A leucine flanked by methionines on a helical surface marks the middle of the binding site on this target, a Roadblock/LAMTOR2 domain-containing protein from Nitrosopumilus. Charged side chains border this greasy strip, and the binder, a 79-residue minibinder, lays its second and third helices against it.

Target sequence: MEVKQMCLYDEICKKMSNLPGINFAVMINNRGRKISECKSRSIPLETDEKKLEMLFMETTLDMSMRKEFDNSFGKISAIVSFRENTTMITIPHQEDLMLLSVEPGFDHNKIVQTAYGYLTTRLQEKSLIEIPQVA

Starting binder sequence: SAYERSVARARRIYERFYAVLNGQQRAILLNTYQIVLDLLRAFRDDPDFVRGIVRYWQDFLRRQYGRVPGDAADDADDD

Predicted starting complex, target first:
Amino acid sequence: MEVKQMCLYDEICKKMSNLPGINFAVMINNRGRKISECKSRSIPLETDEKKLEMLFMETTLDMSMRKEFDNSFGKISAIVSFRENTTMITIPHQEDLMLLSVEPGFDHNKIVQTAYGYLTTRLQEKSLIEIPQVA
Amino acid sequence: SAYERSVARARRIYERFYAVLNGQQRAILLNTYQIVLDLLRAFRDDPDFVRGIVRYWQDFLRRQYGRVPGDAADDADDD
Repeated sequence: MEVKQMCLYDEICKKMSNLPGINFAVMINNRGRKISECKSRSIPLETDEKKLEMLFMETTLDMSMRKEFDNSFGKISAIVSFRENTTMITIPHQEDLMLLSVEPGFDHNKIVQTAYGYLTTRLQEKSLIEIPQVA
Repeated sequence: SAYERSVARARRIYERFYAVLNGQQRAILLNTYQIVLDLLRAFRDDPDFVRGIVRYWQDFLRRQYGRVPGDAADDADDD
């Protein structure tokens, strides 16, 4: 893992974790190990760190197995799991994954779009974020 | 232990599929095998989990690539 990419991932996780509704954002490598993580300061999701470790590895395993269908259906852009207490969003980037935990009821499509914006354009400031605000 | 038996079973599954898969398929096999091994080590004290993850992985491989020579022994090797 290059040091420059780890710094970029740290910034992206921080920016994602500051978006409304996001409990945490994590970047995970292709072996299911955490590269970068940022938890929301305002709405953190409290959970067992050992259970999160299991989730990261299982998510990576599942994503790797799903790549078998890329020739038939194209590459996966995102996986969204609607759970009772959270919405989990997995977004592939290169050989890595972004995993987001989101409060139920937030717009997962806008969150995915924002994540792709950060991953592809390397946005450094919130003022470059996209989403029109209604005041 | 369930961990040691599951590691041995995962290795046999890996070796049997490796023998029949092509290079691109082998890359997927190796990556998923490595993740399975990491899961087994990290959660070795949960015998139901470690057996379950190996079966999950094997079922995936069988759905994608079919059954392979010798894999009936893996069905019986569950303790």

The central leucine is the target's L61, and the starting binder surrounds it with T32, I35, V36, I53 and Y56. Every structure and every change in binding described here comes from a computer model, and none has been measured at the bench. Each variant is compared with the baseline, meaning the best design so far, which is at first the starting binder.

## Variant 1: I35F

What happens when I35, on the binder's second helix, becomes phenylalanine?

Prediction: I35F is computed to be unfavorable. The isoleucine rests against the target's T60 and L61, whereas the variant cannot be placed on the target with confidence. A rigid ring may be too bulky for this central spot. I35 stays.

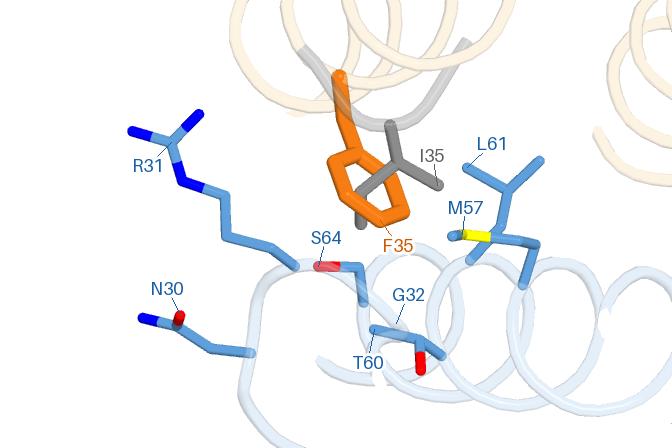
I35F near target T60 and L61, with the old side chain in gray, the new one in orange and target residues in blue. Dashes in these pictures mark polar contacts in a single prediction; the description keeps to bonds found in a majority of the models.

## Variant 2: D38E

Does it matter if the acidic side chain at binder position 38, also on helix 2, grows by one carbon?

Prediction: D38E is expected to hurt. The aspartate forms a salt bridge with the target's R31, and the glutamate's contacts are uncertain. Since the charge is unchanged, length or flexibility probably matters. The mutation is dropped.

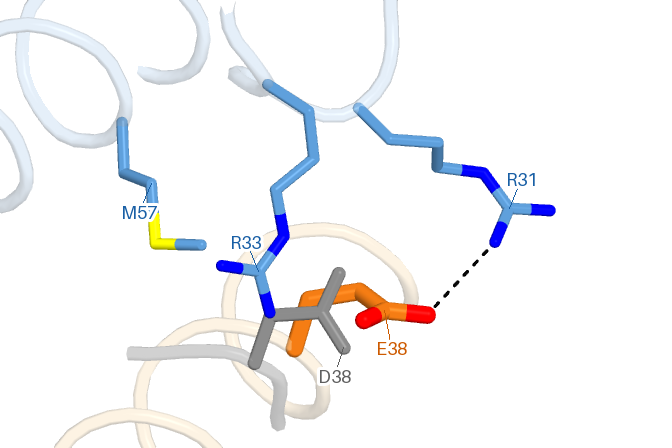
D38E with target R31, R33 and M57.

## Variant 3: I35W

How does tryptophan fare at binder position 35?

Prediction: I35W is a predicted loss. No reliable arrangement replaces the isoleucine's fit against target T60 and L61. Taken with I35F, this suggests that being hydrophobic is not enough here and that a compact shape matters too. The baseline stands.

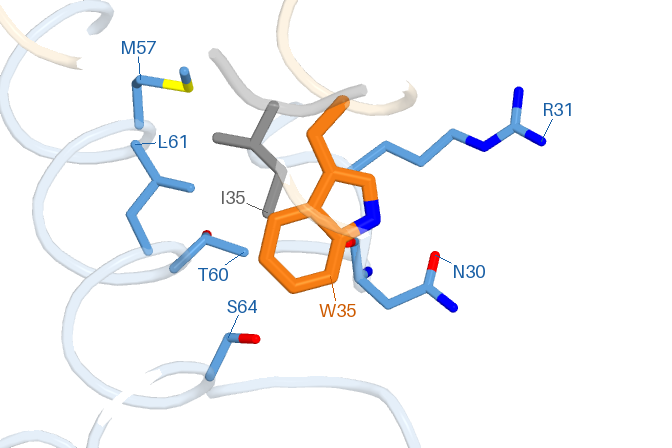
I35W with target M57, T60, L61 and S64.

## Variant 4: I53A

What if I53, on the binder's third helix, is trimmed to alanine?

Prediction: I53A is predicted to be harmful and is set aside. The isoleucine reaches the target's L61. The variant's placement is unclear, but a lone methyl group would likely leave that leucine less well covered.

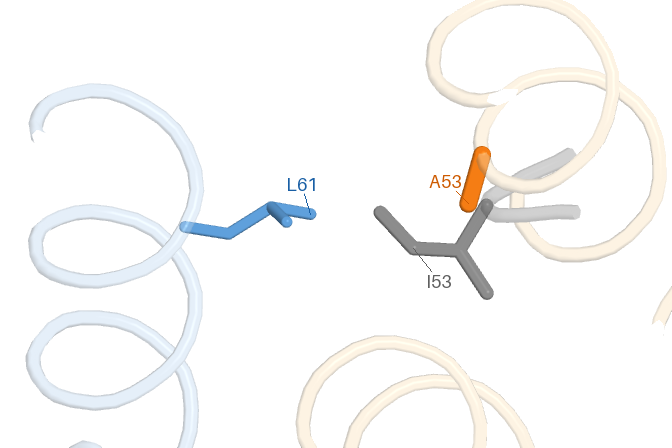
I53A beside target L61.

## Variant 5: D38G

What follows from replacing the binder's D38 with glycine?

Prediction: D38G is computed to be unfavorable, so D38 remains. Glycine has no side chain to pair with target R31, and it also tends to loosen helices. Either effect could contribute, and the modelled complex is too uncertain to separate them.

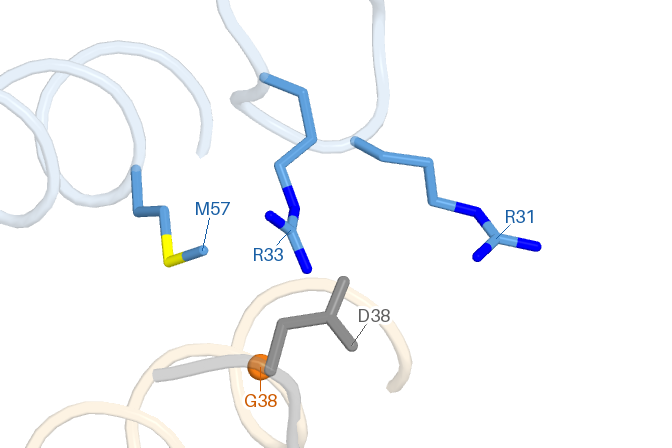
D38G with target R31, R33 and M57.

## Variant 6: D38W

And if binder position 38 carries a large aromatic side chain?

Prediction: D38W is expected to hurt. It gives up the salt bridge to target R31, and no dependable binding geometry emerges. A longer acid, glycine and tryptophan all rank below aspartate, which points to a need for both negative charge and short reach. The baseline keeps D38.

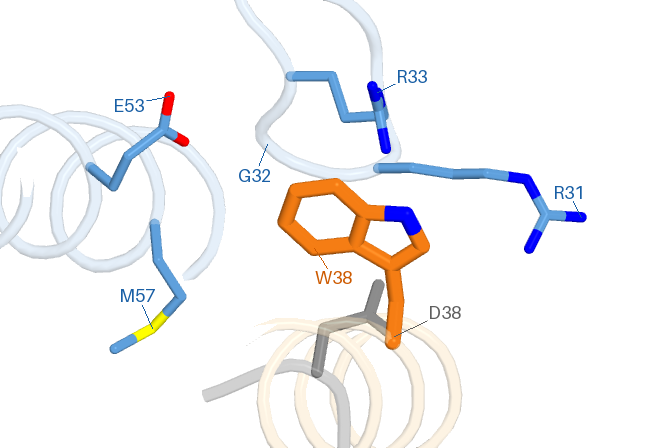
D38W among target R31, R33, E53 and M57.

## Variant 7: F43K

How does the design respond when F43, on binder helix 2, becomes lysine?

Prediction: F43K is predicted to be harmless but brings no gain, so it is not adopted. The ring lies against the target's K50, E53 and M54. The lysine cannot be located reliably, so the contacts do not explain why so different a residue is tolerated.

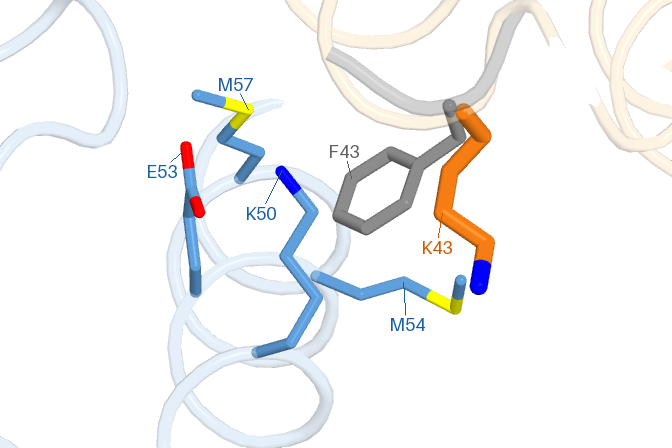
F43K laid onto the baseline's pose, with target K50, E53 and M54.

## Variant 8: F49M

What does methionine do in place of F49 on binder helix 3?

Prediction: F49M is computed to be about neutral, and F49 stays. The phenylalanine touches target M54 and E58. The variant's position on the target is in doubt, though one sizeable nonpolar side chain may simply stand in for another.

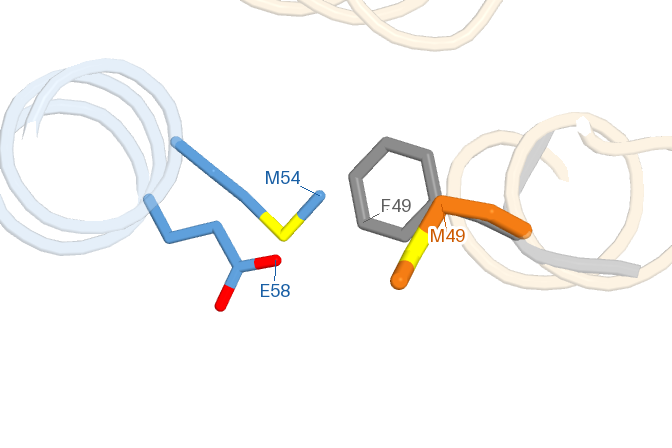
F49M overlaid on the baseline's pose, with target M54 and E58.

## Variant 9: Y56R

What is the effect of exchanging Y56, on binder helix 3, for arginine?

Prediction: Y56R is expected to make little difference. The tyrosine leans on target L61 and M65 and hydrogen-bonds to D62, while the arginine only grazes M65. That looks like a poorer interface, so the contacts do not account for the even result. Y56 is retained.

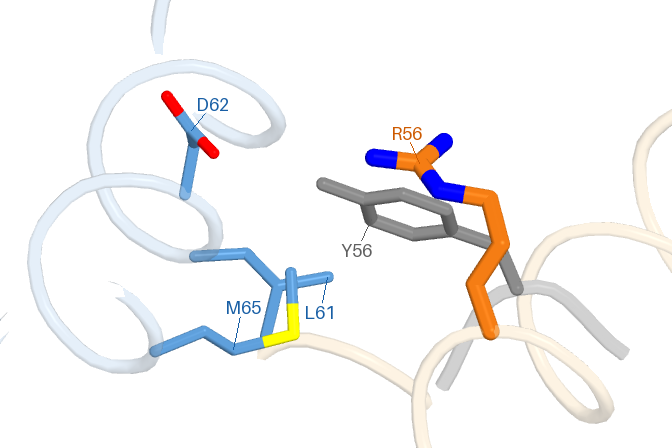
Y56R with target L61, D62 and M65.

## Variant 10: Q64R

How does arginine compare with Q64, farther along binder helix 3?

Prediction: Q64R is neither a predicted gain nor a predicted loss. The glutamine sits against target E68 and F69. The arginine still touches E68 and hydrogen-bonds to the backbone of K67 and E68, but leaves F69, perhaps an even trade. The baseline is unchanged.

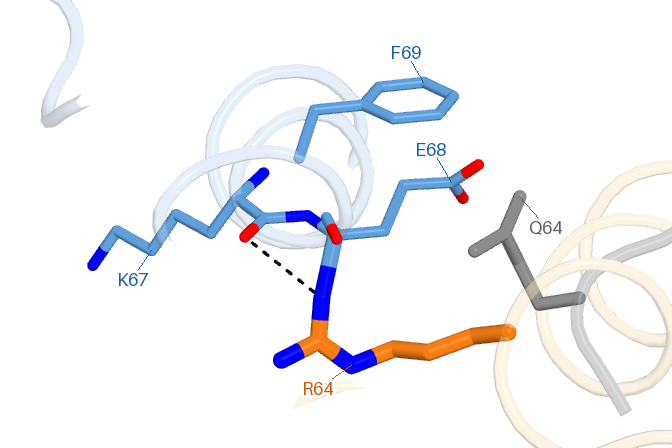
Q64R with target K67, E68 and F69.

## Variant 11: I28W

What if I28, on binder helix 2, is enlarged to tryptophan?

Prediction: I28W is predicted to be harmful. The isoleucine lies alongside the target's E68, and the variant has no trustworthy docked position. There may be too little room for a double ring, and the mutation is left behind.

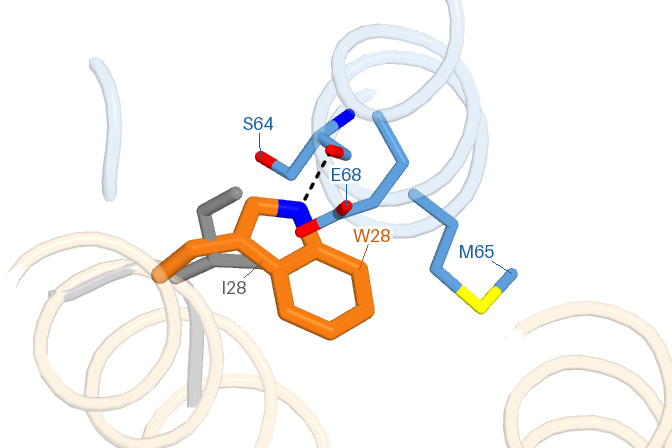
I28W with target S64, M65 and E68.

## Variant 12: T32Y

One helical turn along, what comes of turning the binder's T32 into tyrosine?

Prediction: T32Y is a predicted loss, so threonine stays. The small side chain nestles among target L61, S64 and M65. Where the tyrosine would settle is unresolved, but its bulk could hold the two helices apart.

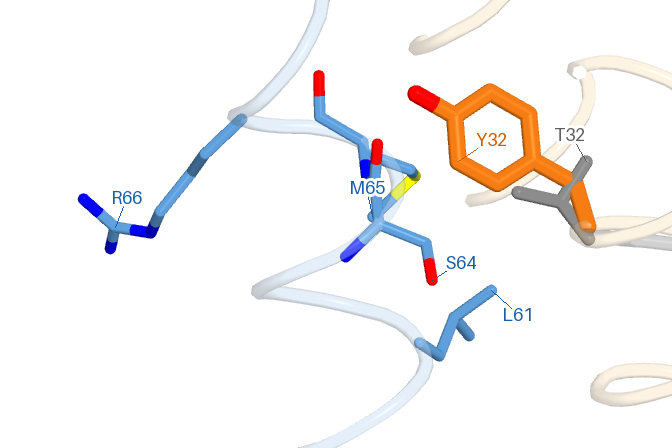
T32Y laid onto the baseline's pose, with target L61, S64 and M65.

## Variant 13: A42R

What happens when A42, on binder helix 2, becomes a long, positively charged arginine?

Prediction: A42R is a large predicted gain and becomes the baseline. The alanine touches target M57. The arginine instead forms a salt bridge with target E53 and lies against R33. Like charges so close can repel, but the flat ends of arginines can stack, and the nearby acid plausibly offsets the cost.

The whole binder also shifts. Its Q25 gains a hydrogen bond to target E68, its I28 meets M65 and its D46 meets K50. Meanwhile binder V36, F43 and F49 lose touch with target L61, M54 and E58, respectively. The benefit may owe something to this new seating as well as to the salt bridge.

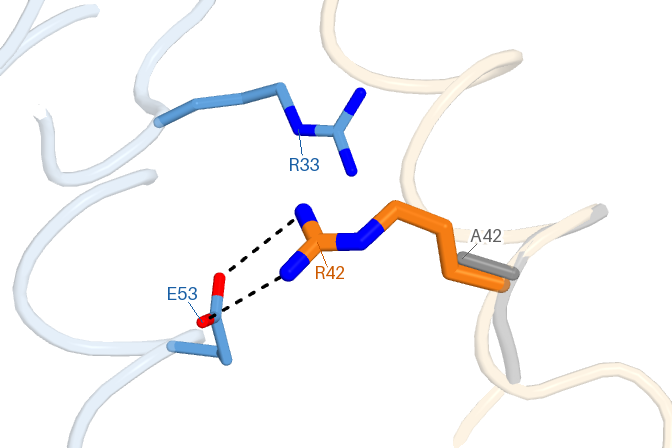
A42R with target R33 and E53, the old binder laid onto the new pose.

## Variant 14: F49D

With R42 in place, how does aspartate fare at binder position 49?

Prediction: F49D is computed to be strongly unfavorable. In this baseline the ring rests on target K50. An acid might seem a natural partner for lysine, yet the variant yields no convincing complex. The position probably needs nonpolar surface, which methionine supplies and aspartate lacks. F49 is kept.

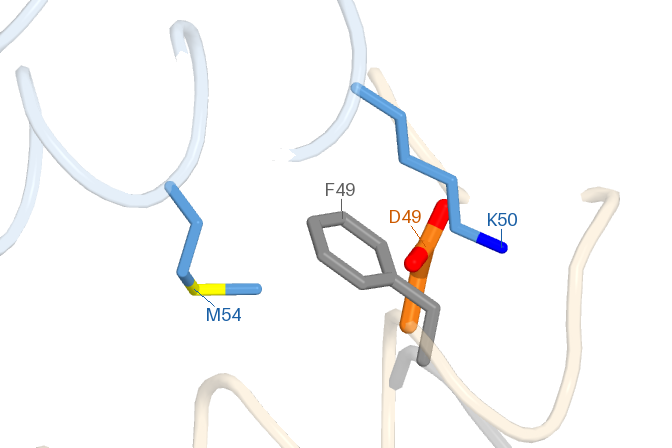
F49D with target K50 and M54.

## Variant 15: D46Y

What if D46, in the loop between binder helices 2 and 3, becomes tyrosine?

Prediction: D46Y is expected to hurt badly and is not carried forward. The aspartate sits against target K50 and forms a salt bridge with it. The tyrosine's contacts cannot be trusted, but a neutral ring cannot preserve that charge pair, a likely reason for the drop.

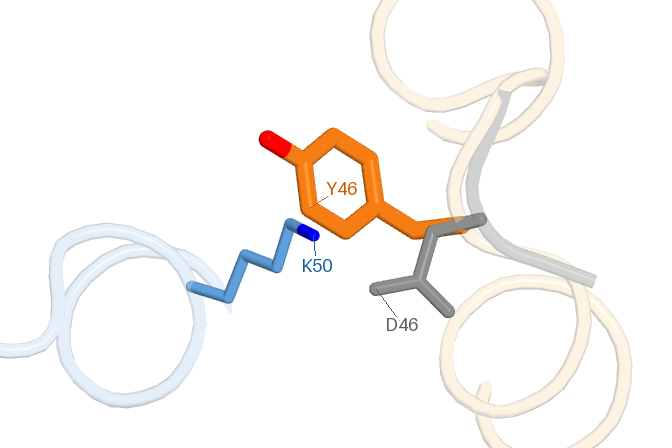
D46Y overlaid on the baseline's pose, beside target K50.

## Variant 16: L39N

What does a polar asparagine do in place of L39 on binder helix 2?

Prediction: L39N is predicted to be helpful and joins A42R in the baseline. The leucine contacts target M57. The asparagine keeps that contact and adds a hydrogen bond to the backbone of R31, in a target loop. A small amide seems to suit this border between greasy helix and polar loop.

Elsewhere, binder T32, V36 and F49 pick up target M65, L61 and E53, respectively, while binder I35, F43 and Y56 let go of T60, K50 and M54.

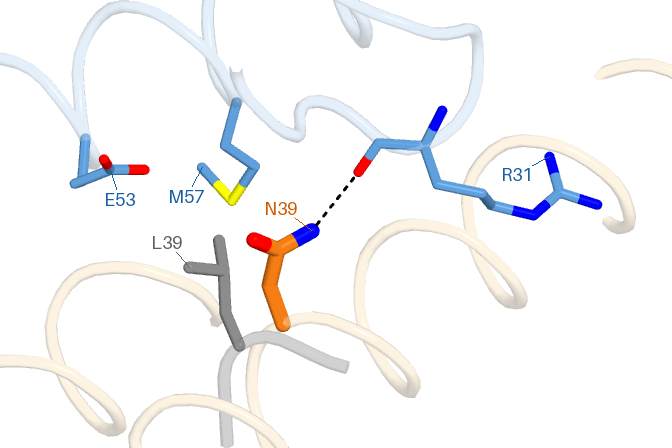
L39N with target R31, E53 and M57.

## Variant 17: F49H

How does histidine, a smaller and more polar ring, compare with the binder's F49?

Prediction: F49H is computed to be unfavorable. Phenylalanine now spans target K50, E53 and M54, whereas histidine reaches only M54. Along with the methionine and aspartate variants, this suggests that a broad nonpolar surface counts for more than having a ring. The baseline holds.

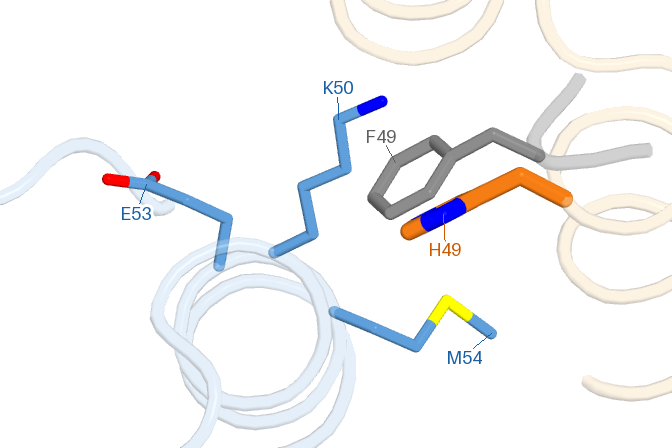
F49H with target K50, E53 and M54.

## Variant 18: F60A

What follows when F60, on binder helix 3, is cut back to alanine?

Prediction: F60A is expected to help, and it enters the baseline. The phenylalanine presses on target D62 and M65, and the alanine touches just M65. Binder Q64 gains a hydrogen bond to that methionine's backbone, while binder T32 and Y65 lose contact with the residue. Removing the ring may let helix 3 settle more comfortably against the target.

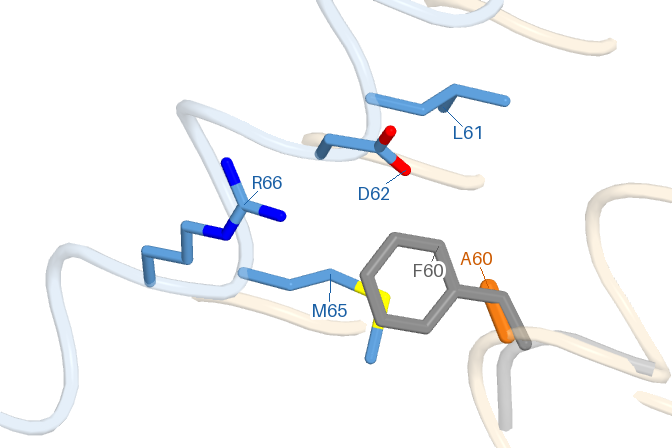
F60A with target L61, D62, M65 and R66.

## Variant 19: Y65H

What is the effect of histidine in place of Y65 on binder helix 3?

Prediction: Y65H is a large predicted loss, and tyrosine stays. The tyrosine both rests against target E68 and hydrogen-bonds to it. No well-defined complex is obtained with histidine, which may be too short to make the same bond.

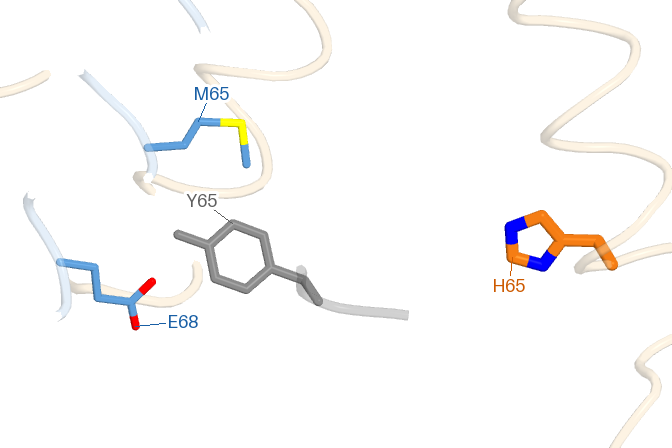
Y65H laid onto the baseline's pose, with target M65 and E68.

## What the target wants

The best design overall combines A42R, L39N and F60A. It is predicted to be far better than the start, and its interface is modelled with confidence.

Final binder sequence: SAYERSVARARRIYERFYAVLNGQQRAILLNTYQIVLDNLRRFRDDPDFVRGIVRYWQDALRRQYGRVPGDAADDADDD

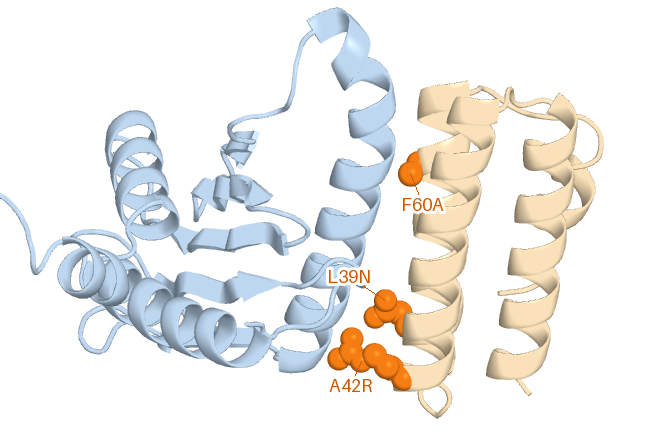
The whole final complex, with the target in pale blue, the binder in pale orange and the side chains changed by L39N, A42R and F60A as orange spheres.

At the center, the predictions favor covering the target's M54, M57, L61 and M65 with compact, branched side chains, as binder I28, T32, I35 and I53 do. Position 49 appears to want a sizeable nonpolar residue, while alanine is preferred to phenylalanine at 60.

Around that strip, they favor well-placed polar partners: binder R42 for target E53, D46 for K50, N39 for the R31 backbone and Y65 for E68. Binder position 38 suits a short acid, which pairs with target R31 at the start and R33 in the final model. Binder positions 43, 56 and 64 each tolerate the one positively charged replacement tried in the starting design.

The changes to the binder that the predictions disfavor are large aromatics at 28, 32 or 35, trimming 53 to alanine, aspartate or histidine at 49, and giving up the aspartates at 38 and 46 or the tyrosine at 65.